Side-chain swaps in a nanobody against a Synechococcus DjlA N-terminal domain protein

The starting design is a nanobody that sits mostly against helices of the co-chaperone DjlA N-terminal domain-containing protein from Synechococcus. Nothing here is measured in a lab: structures and outcomes alike are computed.

Target: METGTAFAAIALAAVASDGVCTREEARALRRELEFRYPYTHMDESAMGTLFDQLLRRIREDGHGDLLTEAAGALDHQQQLTAFAVACNLVRSDYRTTPEEEAFLEDLARAMDLDAADRKTIPHVLTILYRDALQPHPASTGTAG

Starting nanobody: EVQLVESGGGLVQAGGSLRLSCVASGITSGSSFAAWYRQPPGNERDWVATIIPDLIFYADSVKGRFTVSRDNAKNTLYLQMNSLEPEDTATYYCWDFRHGIWGQGTLVTVSS

In silico complex, binder last:
Amino acid sequence: METGTAFAAIALAAVASDGVCTREEARALRRELEFRYPYTHMDESAMGTLFDQLLRRIREDGHGDLLTEAAGALDHQQQLTAFAVACNLVRSDYRTTPEEEAFLEDLARAMDLDAADRKTIPHVLTILYRDALQPHPASTGTAG
Amino acid sequence: EVQLVESGGGLVQAGGSLRLSCVASGITSGSSFAAWYRQPPGNERDWVATIIPDLIFYADSVKGRFTVSRDNAKNTLYLQMNSLEPEDTATYYCWDFRHGIWGQGTLVTVSS
Repeated sequence: METGTAFAAIALAAVASDGVCTREEARALRRELEFRYPYTHMDESAMGTLFDQLLRRIREDGHGDLLTEAAGALDHQQQLTAFAVACNLVRSDYRTTPEEEAFLEDLARAMDLDAADRKTIPHVLTILYRDALQPHPASTGTAG
Repeated sequence: EVQLVESGGGLVQAGGSLRLSCVASGITSGSSFAAWYRQPPGNERDWVATIIPDLIFYADSVKGRFTVSRDNAKNTLYLQMNSLEPEDTATYYCWDFRHGIWGQGTLVTVSS
């Protein structure tokens, strides 16, 4: 499996993990891939063929064997980036379903991530994307 | 039971247009990943387009001529086919990721 296929497999499986994809998740998927090598050198048809093949594989075989194969095709630094991208994609609506939690656990296991990375990566993403400037309910004239 | 039913196929002159529909019955909520395929007579099924809600990819052979859209209120996926060519002659199928199912297909014949 090529590294570009492996990285895309992980990202796509993250948004497909519960069989339903929100508009925000789809936009996040595009954003995570479209500015990265090798996807910057792929036309829409090549990307579509890639996603079609991966979606069919996920639906027919589940994500388990796909994640194991994809993880094995990536080096450790690529695995950390792929895990961070997967965490970000499943958090795009600030909710994590049981299916999404199970997906991230399966992915972390397939990559043999240590406990520090499993904890630190989701934590940093929470810090980065929380609505930090939202007024606290007690500080506004509106009931919260 | 969930079923997909394609419709809107028929005979059309080259340069013409058709709009195919794929109606999902038994589906009550949510957007799903979906795709359009086509199978020319005597050939294998070819990929036409894939939809990840609001993210749509087209095969090079149909890009600029075909447009996919979805009406969630009707649970219907559409394929608008413009500037049809004889090479577009095929049975057209929709595929739904969430249920892993295909429709029975609708025949499109483009005469020169």

Numbering is sequential along each chain. The binder's CDR1 residue Phe33 rests on target Leu12, Ala16, Cys21 and Leu55. CDR2 spans the target's Cys21–Arg30 and Glu44–Phe51 stretches, while CDR3 reaches the Ala16–Val20 region and Leu55–Arg59. In the framework, Tyr37 and Trp47 meet target Asp52, and Lys63 pairs with target Glu44. Each design is made from, and compared with, the best so far: the incumbent.

Against the incumbent, D54Y is predicted to leave binding about unchanged. Binder Asp54 forms a salt bridge with target Arg23, whereas tyrosine lies along Thr22, Arg23 and Ala26, and binder Tyr58 and Lys63 gain contacts with target Glu44. The added contact may offset the lost charge pair. The swap is not kept.

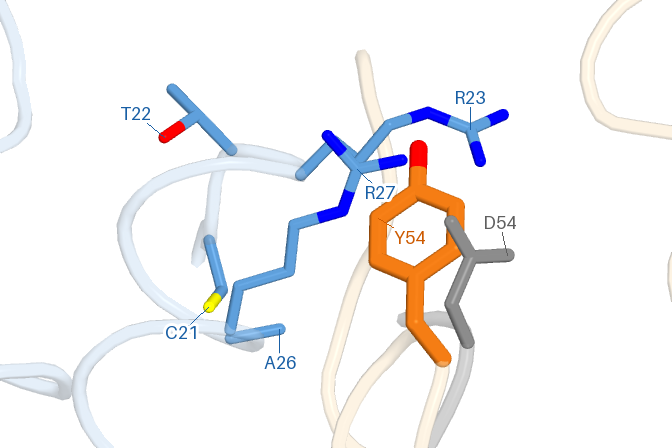
D54Y near target Thr22, Arg23 and Ala26, with the old side chain gray, the new one orange and target residues blue. These views use one predicted model apiece and draw its polar contacts as dashes; the description keeps to bonds found in a majority of the models.

The L55I variant is likely to bind far less avidly than the incumbent. Binder Leu55 leans on target Arg30, and with isoleucine the model cannot place the binder reliably. Branching next to the backbone may suit this CDR2 position poorly. Leucine stays.

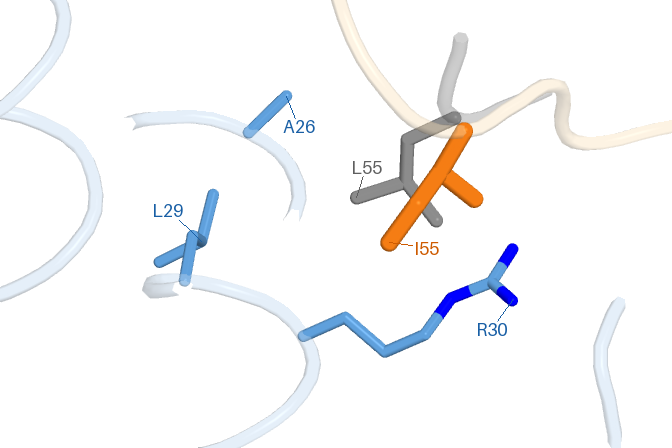
L55I laid onto the earlier pose, near target Ala26, Leu29 and Arg30.

After F57Y, predicted affinity is about level with the incumbent's. Both rings at binder position 57 cover target Glu44, Met47, Gly48 and Phe51, so the hydroxyl seems tolerated without adding anything. Phenylalanine stays.

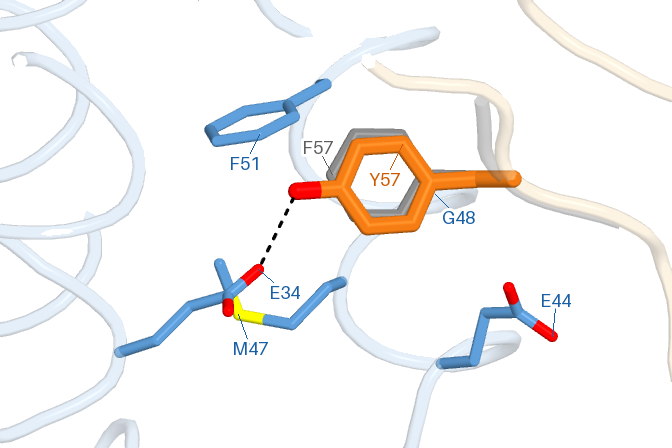
F57Y near target Glu44, Met47, Gly48 and Phe51.

With P53I+F57Q in place, the binder is expected to bind far worse. Binder Pro53 touches target Cys21, and Phe57 covers the Met47–Phe51 patch, but the variant has no dependable docking. Glutamine trades a nonpolar ring for a polar amide and isoleucine adds bulk. Either could be responsible, and both are dropped.

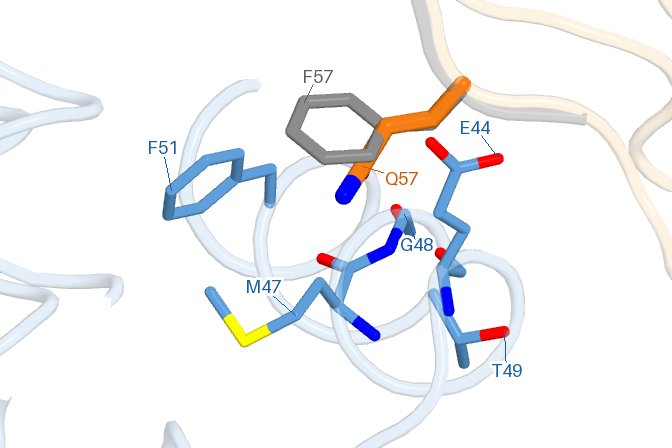
F57Q laid onto the earlier pose, near target Met47, Gly48 and Phe51.

Y58N+G100W is predicted to make a much poorer binder. Binder Tyr58 only grazes target Glu44 and Ser45, as Gly100 does target Arg59. Such light contacts don't explain the loss, and the variant's placement is too uncertain to help. Neither swap is kept.

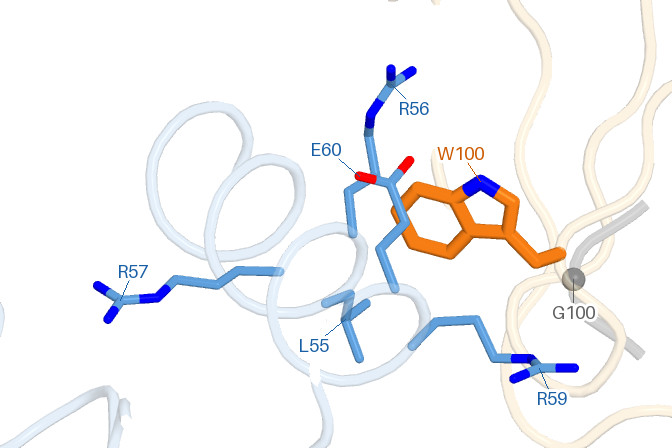
G100W laid onto the earlier pose, near target Arg56 and Arg59.

The I52W variant is likely to bind much less avidly. Binder Ile52 fits against target Ala26 and Phe51, and no convincing complex emerges with tryptophan. The indole is probably too large for this space between helices, so isoleucine stays.

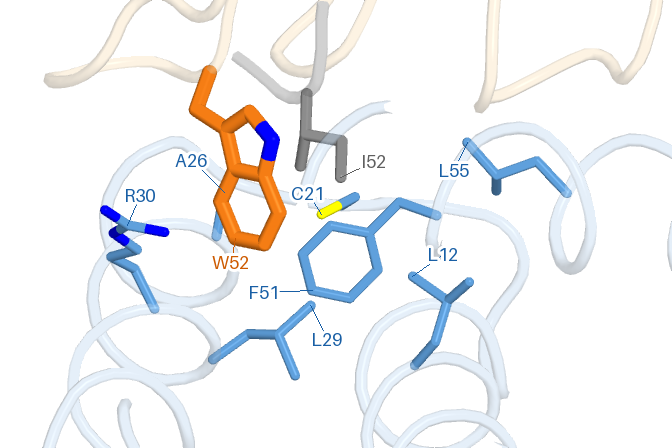
I52W among target Cys21, Ala26, Phe51 and Leu55.

F57S+W95Y brings a large predicted loss in affinity. Serine removes the ring covering target Met47 and Phe51, while tyrosine shrinks the binder side chain lying over target Leu55, Arg56 and Arg59. The binding mode becomes uncertain, the two effects cannot be separated, and the pair is discarded.

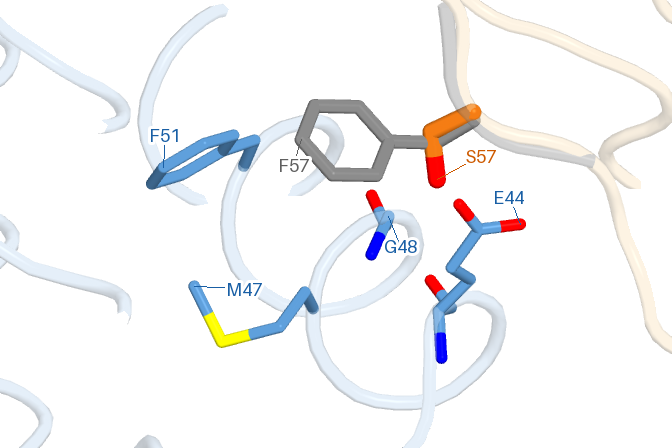
F57S laid onto the earlier pose, near target Met47, Gly48 and Phe51.

With F33L+F57M, modelled binding is far worse. These swaps remove the binder's rings from the target's Ala16–Cys21 and Met47–Phe51 patches, and no trustworthy pose results. Both replacements are hydrophobic, which suggests that shape matters at one or both sites. The incumbent stands.

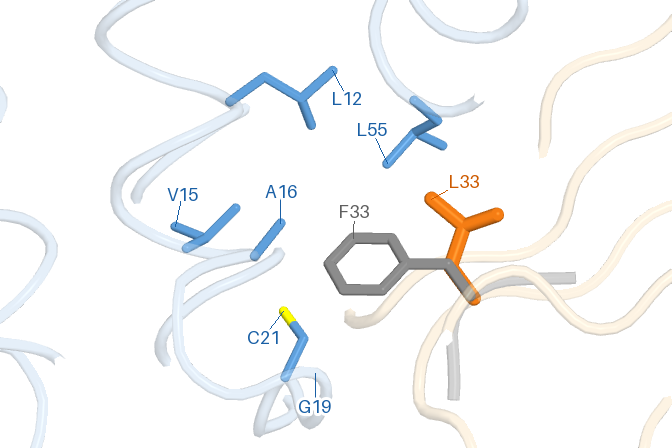
F33L laid onto the earlier pose, near target Leu12, Ala16, Cys21 and Leu55.

L55D is predicted to leave a far poorer binder. Aspartate might in principle pair with target Arg30, but the model finds no reliable arrangement. Taken with the isoleucine result, this suggests the site favors leucine's particular nonpolar shape, and leucine is retained.

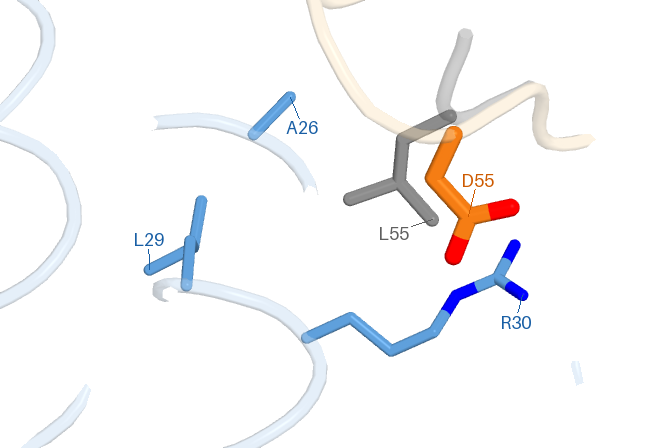
L55D laid onto the earlier pose, near target Ala26, Leu29 and Arg30.

The F33M+F97W variant is likely to bind far less avidly. Binder Met33 keeps target Ala16 and Cys21 but loses Leu12 and Leu55. Binder Phe97 touches target Ala16, Gly19, Leu55, Ile58 and Arg59, with a backbone hydrogen bond to Arg59, whereas Trp97 merely rests on Leu55 and Arg59. Thinner nonpolar contact at both sites may explain the drop. Neither swap is kept.

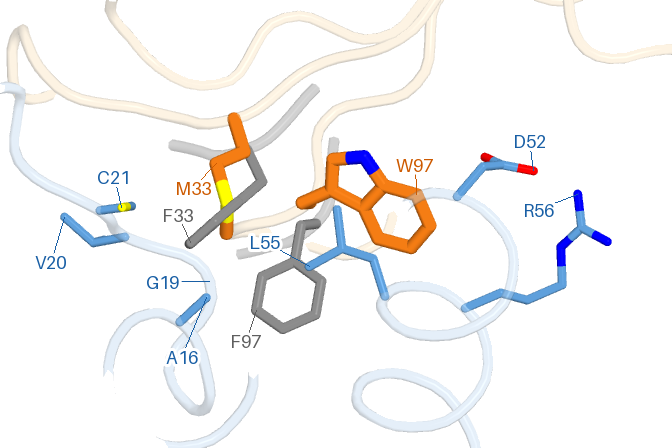
F33M+F97W near target Ala16, Gly19, Cys21 and Leu55.

After F97Y+R98L, the binder shows a large predicted gain in affinity. Binder Tyr97 gives up phenylalanine's contacts other than target Leu55, lies against Asp52 and Arg56, and hydrogen-bonds to Asp52. Binder Leu98 touches target Gly19, where arginine touched Val20. Elsewhere, binder Ser32 gains contact with target Cys21 and a hydrogen bond to its backbone, while binder Tyr37 loses packing against target Asp52, and Trp95 against target Leu55 and Arg56. The new hydrogen bonds may help, as may removing a positive charge near an arginine-rich surface, but neither swap can take sole credit. This design becomes the incumbent.

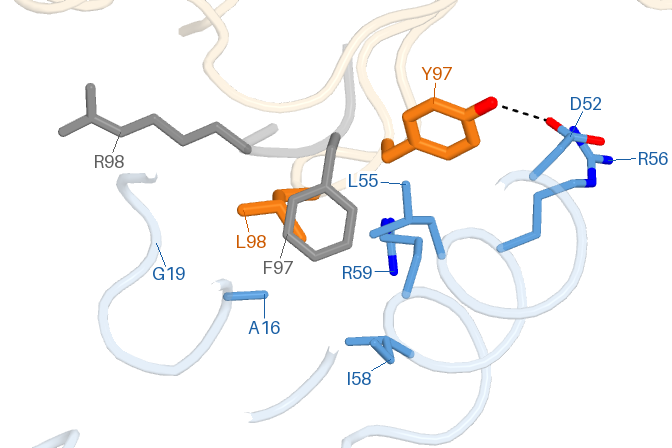
F97Y+R98L near target Gly19, Asp52, Leu55 and Arg56.

With P53A added, the binder is expected to bind better. In the incumbent, binder Pro53 touches target Cys21 and Arg23, and alanine keeps only Cys21. Hydrogen bonds from binder Tyr37 to target Arg56 and from the binder's His99 backbone to target Arg59 also disappear. The contacts don't explain the gain, though a freer backbone might let CDR2 settle better. The swap is carried forward.

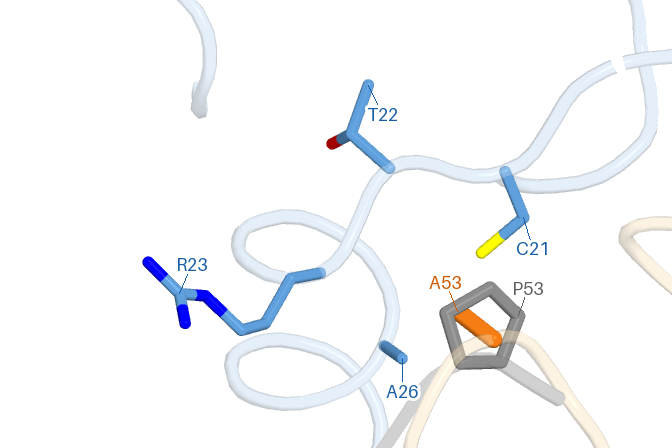
P53A near target Cys21 and Arg23.

Against this incumbent, D54A+G100D is predicted to make a poorer binder. Binder Asp54 now forms its salt bridge with target Arg27, and alanine loses it while still touching Arg23. Binder Asp100 gains a salt bridge to target Arg59, and Trp95 regains target Arg56. These gains apparently fail to cover the cost of losing Asp54, the flexible glycine, or both. The pair is dropped.

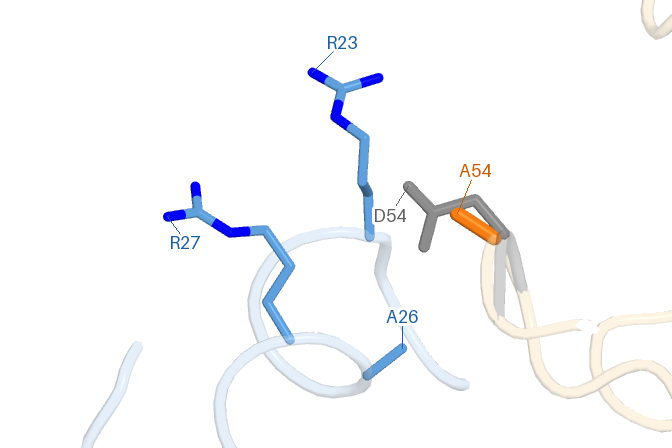
D54A near target Arg23, Ala26 and Arg27.

The F57K variant is likely to bind far less avidly. Target Glu44 offers lysine a possible partner, yet the binder no longer docks convincingly. Made alone, this swap is the clearest sign that the target's Met47–Phe51 patch prefers a ring to a flexible, charged chain. Phenylalanine stays.

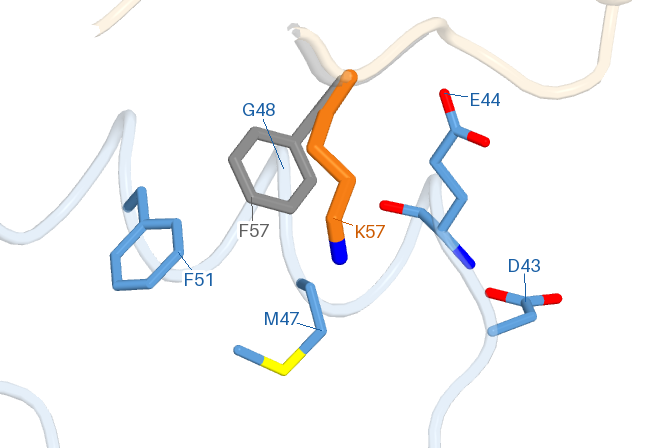
F57K laid onto the earlier pose, near target Glu44, Met47 and Phe51.

After D54G+L55I, predicted affinity falls below the incumbent's. Binder Gly54 loses the salt bridge to target Arg27 and only brushes Arg23 and Ala26, while Ile55 keeps leucine's contacts with target Ala26 and Arg30. Binder His99 regains its backbone bond to target Arg59, and Ser32 loses target Val20. The drop is milder than for L55I alone, perhaps because glycine or the accumulated swaps help accommodate isoleucine. Neither swap is kept.

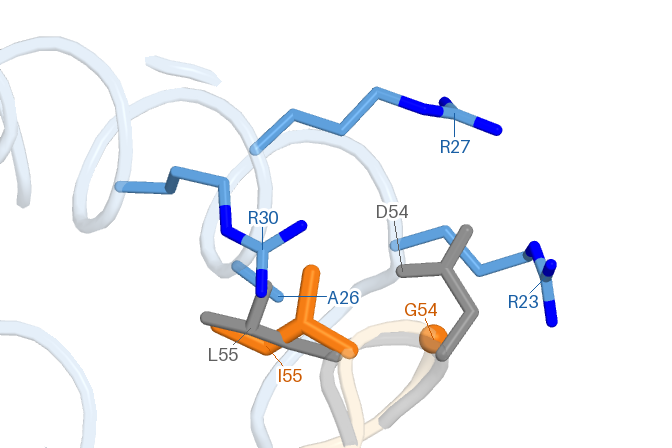
D54G+L55I near target Arg23, Ala26, Arg27 and Arg30.

The best design overall is P53A+F97Y+R98L, with a confidently modelled interface and far better predicted binding than the start.

Final nanobody: EVQLVESGGGLVQAGGSLRLSCVASGITSGSSFAAWYRQPPGNERDWVATIIADLIFYADSVKGRFTVSRDNAKNTLYLQMNSLEPEDTATYYCWDYLHGIWGQGTLVTVSS

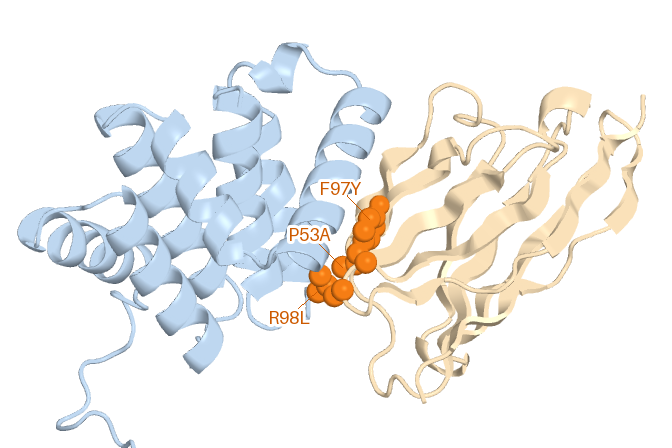
The final complex, with the target pale blue, the binder pale orange and side chains that differ from the start as orange spheres.

For this target, the predictions favor an aromatic ring at binder position 57 over target Met47, Gly48 and Phe51, compact Ile52 against target Phe51, and Leu55 beside target Ala26 and Arg30. Around target Cys21 they favor Ala53 over proline, alongside the binder's Ser32 hydrogen bond and Phe33, although position 33 is only ever changed in pairs. In CDR3 they favor Tyr97, bonded to target Asp52, together with Leu98 at target Gly19.

Binder Asp54 suits the target's Arg23 and Arg27, though tyrosine does about as well in the starting design. The things to avoid are tryptophan at binder position 52, isoleucine or aspartate at 55, and loss of the ring at 57, especially when nonpolar contact is traded for a charge that merely has a partner nearby.